The target is an NlpC/P60 family protein from Comamonadaceae.

Target sequence: MGMDEMLRRAQAYVGLPYLDGEFDCADLAVKVQWELWDRLVTLPLHRRRPMGARGQAAQIRALRDELADRIEAPQTGCGVLLLTADDAGAELWHIGTVFQSAGETWVLHNSHALGSAHLQRLADLRRRGMRVEGFYQWREAL

Starting binder sequence: SDEEFVAEIDRMTDEEAVAELREIKRRYGNEAFKRGFQAILSQGGISRVRRAVQLAQIYLAQNA

Predicted complex (target, then binder):
Amino acid sequence: MGMDEMLRRAQAYVGLPYLDGEFDCADLAVKVQWELWDRLVTLPLHRRRPMGARGQAAQIRALRDELADRIEAPQTGCGVLLLTADDAGAELWHIGTVFQSAGETWVLHNSHALGSAHLQRLADLRRRGMRVEGFYQWREAL
Amino acid sequence: SDEEFVAEIDRMTDEEAVAELREIKRRYGNEAFKRGFQAILSQGGISRVRRAVQLAQIYLAQNA
């Protein structure tokens, strides 16, 4: 499957809603990994994901070393952990999926701030204050 | 069909659903097993992502 085809498939996710407690940034990452790469990434078993962006960030941090291997450069299909601050200044962790195309790094992510899934250039996310913590190759759970 | 399968899974407890998926793997192989999870994850929009992950984690815990 070519790189341009993968980016086109990423566009199909744009507009999926951010539903706090039901479909957040991690849920989109799981859906995309399975549907595009047949890779099931298992997040922790909770009947309900912790509420709000702070709880979500803590959950992602706790599991990243168990669920993925850190890699030095972005690759299509890897995860990207992005950091931002909430209103209280606490560090928030956010997860997206990387798509490389024509020398650009694109990130598909379900944004709490924007209310839905977006496909944005990593450079634009950085310009808006998000800091890349790292890139991660997800491990296959099955 | 995938719709009929998912409707069946929706009526099961998590333990029953994992047992059904395990039987699919035994009978039809790993590709059918993975397609079962894919059907659960994709059918009915975005709301089933967490059910699919939960079933996978139960399956893995039983195999640990």

All structures and outcomes here are computed predictions, and no binding has been measured.

## Design 1

Do L41Y, I46R and R50H render the binder less effective at binding the target?

Yes, it is predicted to be less effective. In the parent sequence, binder R50 forms salt bridges with target D24 and D27, binder I46 meets a hydrophobic patch around target F23, and binder L41 lies against target W34. The mutant cannot be placed reliably. Losing the salt bridges or putting a charge on that patch could each be responsible.

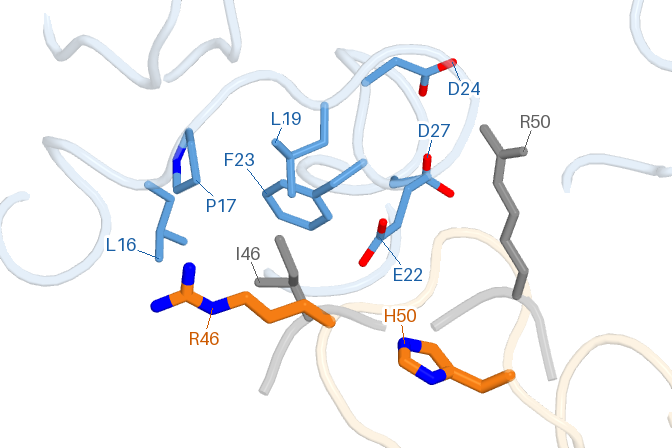
R50H and I46R, with old side chains gray and new ones orange, near target F23, D24 and D27 in blue. In every panel, a dashed line is a polar contact in that particular model; the text follows the consensus of the predictions, so the two can differ.

## Design 2

Following R50F and L60I, how does the binder compare with the parent sequence?

It is predicted to bind worse, with no dependable placement. Phenylalanine cannot reproduce binder R50's pairing with the target's aspartates, a plausible cause, although binder L60, which touches target A141, changes too.

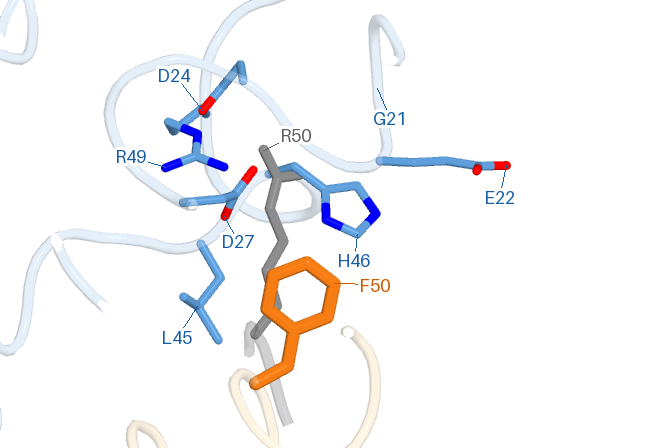
R50F beside target D24, D27 and R49.

## Design 3

Would Q38D and L41M make this binder worse at binding the target, or better?

Better, in the model, and this becomes the parent sequence. The binder's new D38 keeps the glutamine's contact with target W34 and adds a hydrogen bond to it. Binder M41 touches target W34 but gives up the leucine's contacts with target K31 and E35, and binder K34 loses its salt bridge to target E140. A carboxylate suits tryptophan's ring NH, which may explain the gain, but neither mutation is tested alone.

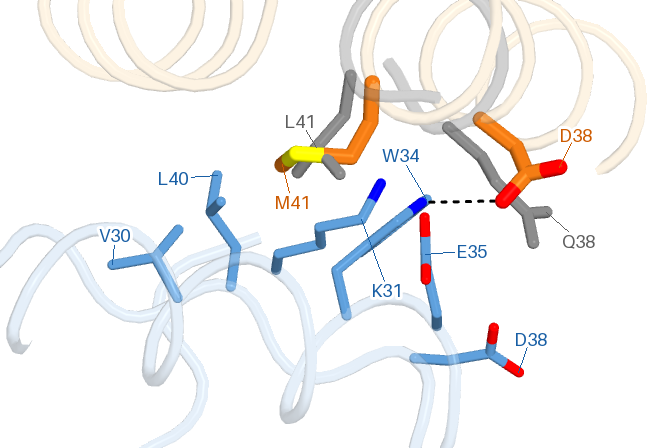
L41M and Q38D near target K31, W34 and E35.

## Design 4

Suppose someone swaps in A52L and Y59W. Is that an upgrade for binding?

No, it is a predicted downgrade. Binder A52 has no consistent target partner, while binder Y59 rests against target L142. Both side chains grow, so crowding is possible, but the modelled complex is too uncertain to show it.

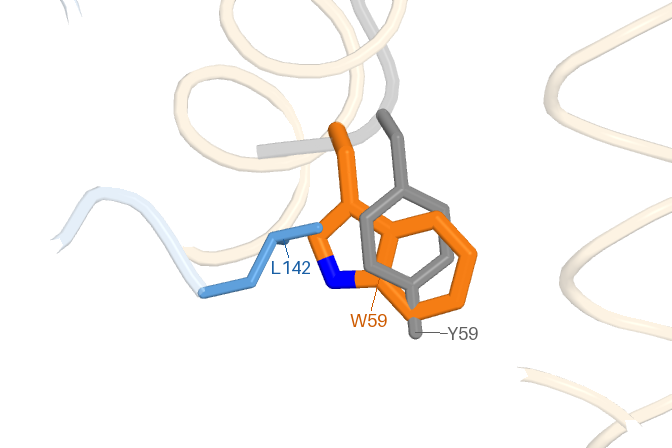
Y59W beside target L142.

## Design 5

Is the effect of I46V, V53I and Y59W on predicted affinity positive, negative or null?

Positive, and all three are carried forward. Binder V46 keeps target L16 and F23 but releases P17 and L19. Binder I53 keeps target V30 but not L45, and binder W59 stays on target L142. These contacts do not explain the gain. Since tryptophan is tolerated here, A52L looks the likelier problem in design 4.

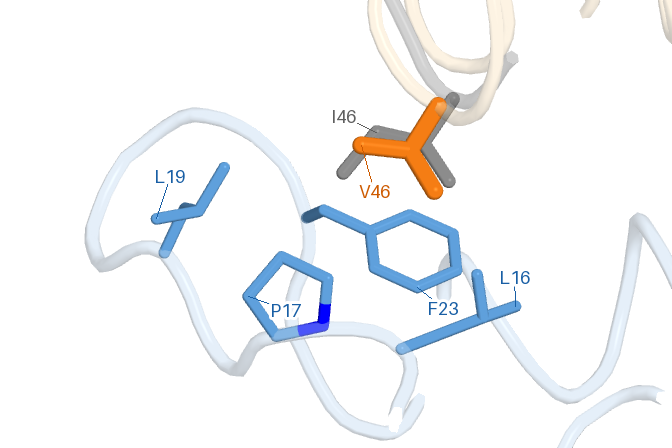
I46V among target L16, P17, L19 and F23.

## Design 6

Do K34L and F37L make the binder less effective?

Yes, its computed binding is weaker. In the parent sequence, binder F37 lies against target W34 and L40, and binder K34 also meets W34. Leucine at 37 holds no lasting contact, leucine at 34 only grazes the target, and binder F33 loses target L142. This hydrophobic surface may need the broader aromatic ring.

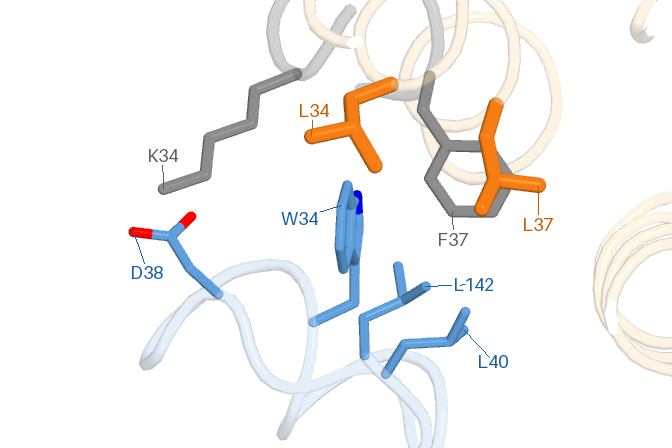
F37L and K34L near target W34, L40 and L142.

## Design 7

After F33Y and K34I, how does binding compare with the parent sequence?

It is predicted to be far worse. Binder I34 preserves the lysine's contact with target W34, but binder Y33 only brushes target L142, where phenylalanine sat snugly. The added hydroxyl may suit this nonpolar spot poorly, though so small a contact change hardly explains so large a drop.

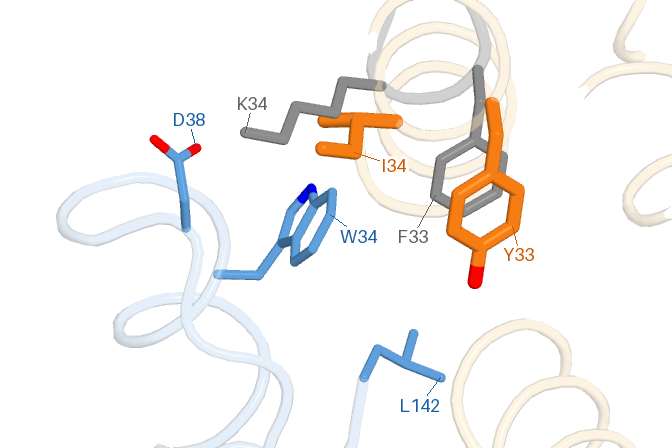
K34I and F33Y near target W34 and L142.

## Design 8

Hypothetically, would F37I, Q43E and Q57F make binding worse or better?

Much worse, by prediction, and no trustworthy complex emerges. In the parent sequence, the binder's loop residue Q43 has no stable partner and its Q57 only skims target L43 and L45. Suspicion therefore falls on removing binder F37 from target W34 and L40, which echoes design 6 but remains unproven.

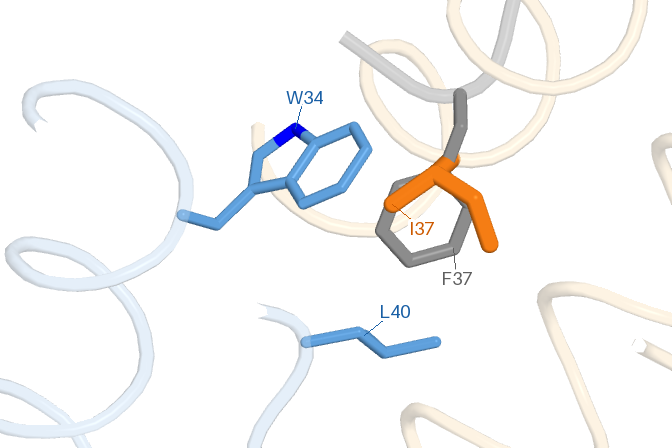
F37I beside target W34 and L40.

## Design 9

Suppose D38Y and A56V are swapped into the binder. Would that be an upgrade?

Yes, a large predicted upgrade, giving a new parent sequence. The binder's aspartate bonded to target W34 but sat near the like-charged target E35. Binder Y38 instead contacts target W34, D38 and L40, and hydrogen-bonds to the backbone of target D38. Binder V56 trades the alanine's contact with target L40 for W34 and T42. Less repulsion and fuller burial of target W34 probably help, and either mutation may contribute.

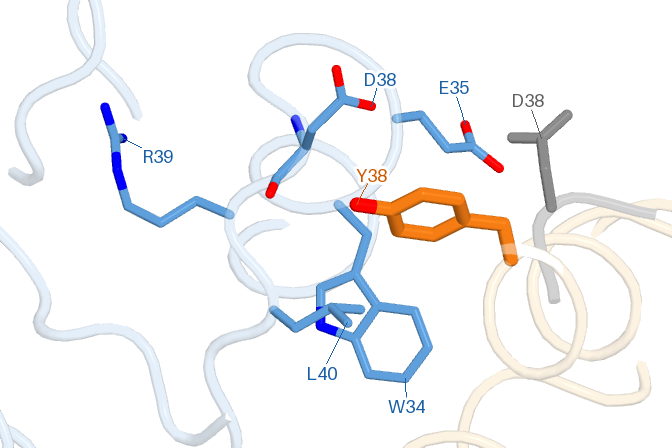
Binder D38Y among target W34, E35, D38 and L40.

## Design 10

Do V46Y and L60V have a positive, negative or null effect on affinity?

Roughly null in the model, so the parent sequence stays. Binder Y46 keeps target F23 and exchanges L16 for P17 and L19, while the shorter binder V60 scarcely reaches target A141. Both positions may be tolerant, or a gain and a loss may cancel.

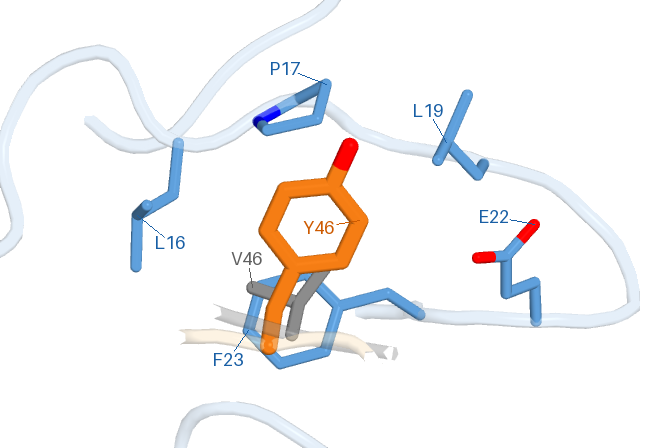
V46Y among target L16, P17, L19 and F23.

## Design 11

Do S47R, L55H and L60G leave the binder less effective?

Yes, it is expected to be far less effective, and its position on the target is unresolved. Beforehand, binder S47 grazes target E22, binder L55 has no regular partner, and binder L60 meets target A141. Glycine removes that last side chain and may destabilize the binder's fourth helix, but the mutations cannot be separated.

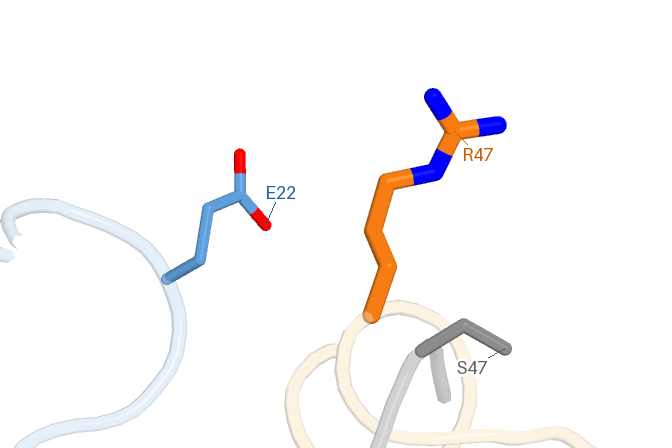
S47R beside target E22.

## Design 12

With K34Y and R50N, how does the binder measure up to the parent sequence?

Its predicted binding is far worse, with no reliable arrangement. Binder R50 had paired with target D24 and D27 and hydrogen-bonded to the backbone of target G21 and E22. Short, neutral asparagine probably cannot sustain that network. Replacing binder K34, which touches target L40, may add to the loss.

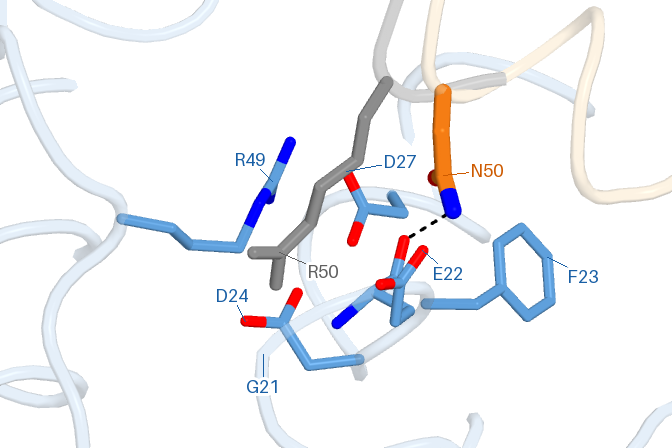
R50N among target G21, E22, D24 and D27.

## Design 13

Would S42D and I53V make this a worse binder or a better one?

Far worse, the model says. Binder V53 retains the isoleucine's contacts with target V30 and L43 and its backbone hydrogen bond to target T42. Binder D42, however, replaces the serine's hydrogen bond to target E35 with a close approach of negative charges, the likelier cause.

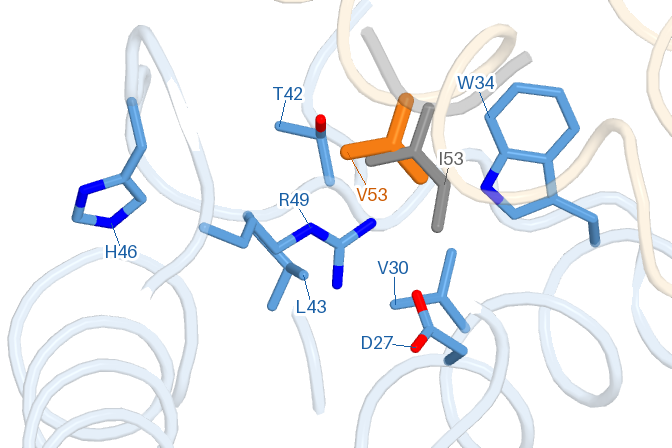
I53V near target V30, T42 and L43.

## Design 14

Suppose Q54L and Q57L are introduced. Is binding upgraded?

No, the prediction is a steep downgrade with no settled binding mode. In the parent sequence, binder Q54 lightly touches target H46 and R47, and binder Q57 lies against H46. Leucines may suit this polar edge poorly, but such modest contacts leave the size of the loss unexplained.

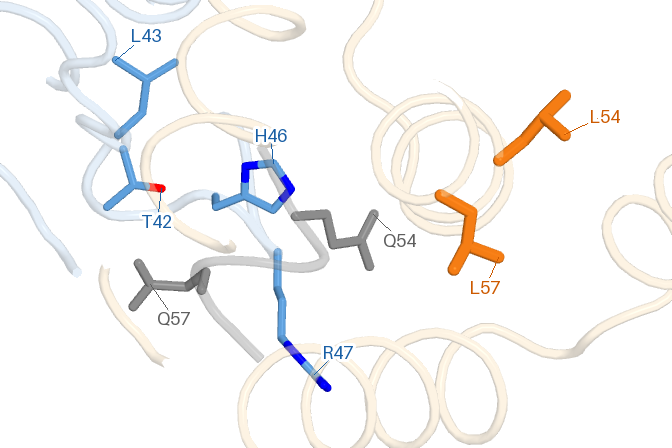
Q57L and Q54L, laid onto the parent sequence's pose, near target H46 and R47.

## Design 15

Is the effect of Y38A and V46L on computed affinity positive, negative or null?

Strongly negative, and the complex becomes uncertain. Alanine lacks the ring and hydroxyl with which binder Y38 engages target W34, D38 and L40. That seems more disruptive than enlarging binder V46 beside target L16 and F23, where even tyrosine was accommodated.

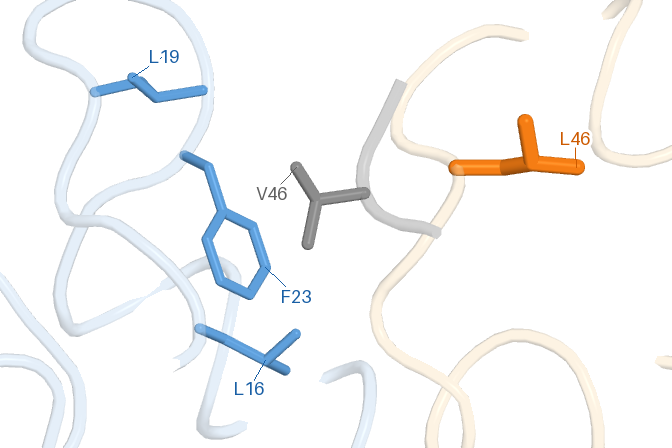
V46L, laid onto the parent sequence's pose, near target L16, L19 and F23.

## Design 16

Do Y38N and I53V render the binder less effective?

Yes, far less by prediction, and it finds no convincing fit. Asparagine can hydrogen-bond but probably cannot span target W34 and L40 as binder Y38 does. Valine at binder position 53 kept its contacts in design 13, yet that design also fell sharply, so it cannot be excluded.

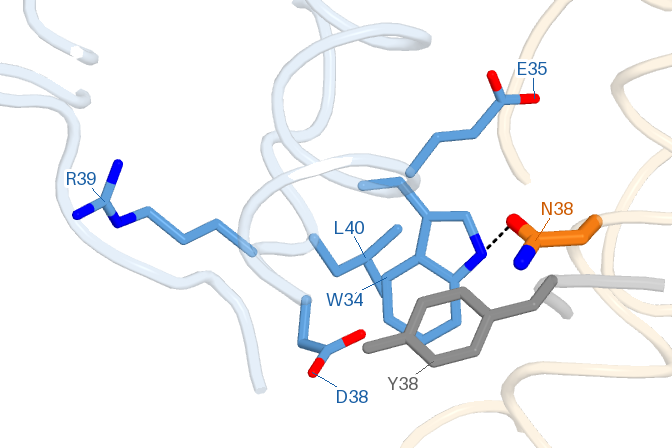
Y38N near target W34, D38 and L40.

## Design 17

Following Y38I and Q54W, how does binding compare with the parent sequence?

It is modelled as far worse, and the binder sits differently. Binder I38 meets target D27, V30 and K31 in place of the tyrosine's site at W34, D38 and L40. Binder W54 loses the glutamine's faint contact with target H46 and R47. The shift suggests that the tyrosine helps set the binder's orientation, though the bulky tryptophan could also matter.

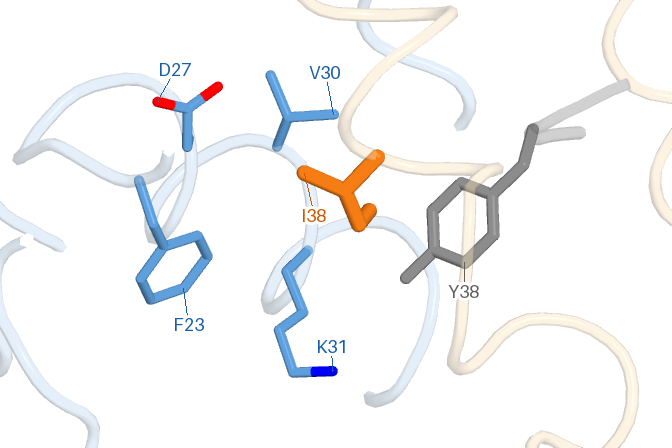
Y38I near target D27, V30 and K31, with the old binder laid onto the new pose.

## What the target wants

The best is design 9, which carries Q38Y, L41M, I46V, V53I, A56V and Y59W relative to the start. It is predicted to bind far better, with a confidently modelled interface.

Final binder sequence: SDEEFVAEIDRMTDEEAVAELREIKRRYGNEAFKRGFYAIMSQGGVSRVRRAIQLVQIWLAQNA

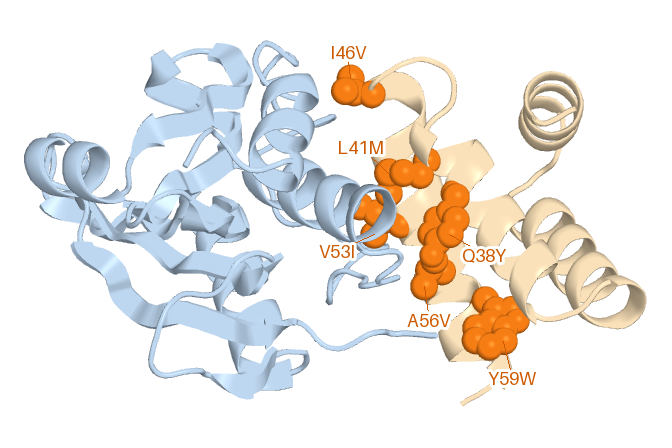
The final complex, with the target pale blue, the binder pale orange and side chains that differ from the start as orange spheres.

Because mutations came in groups, preferences at single positions are inferences. In the binder's third helix, the predictions favor aromatic F33, F37 and Y38 over target W34, L40 and L142, with nonpolar M41 alongside and a neutral hydrogen-bond donor, S42, facing target E35.

In the fourth helix, they favor a long, positive R50 for target D24 and D27, and polar glutamines at 54 and 57 near target H46. Hydrophobic side chains complete the fit: binder 46 and 49 on target F23, binder 53 on target V30, binder 56 on target W34, and binder 59 and 60 on the target's C-terminal end.

The predictions argue against replacing binder R50, removing the rings at 37 or 38, or placing an acid at 42, and more tentatively against tyrosine at 33, a bulky residue at 52 or glycine at 60.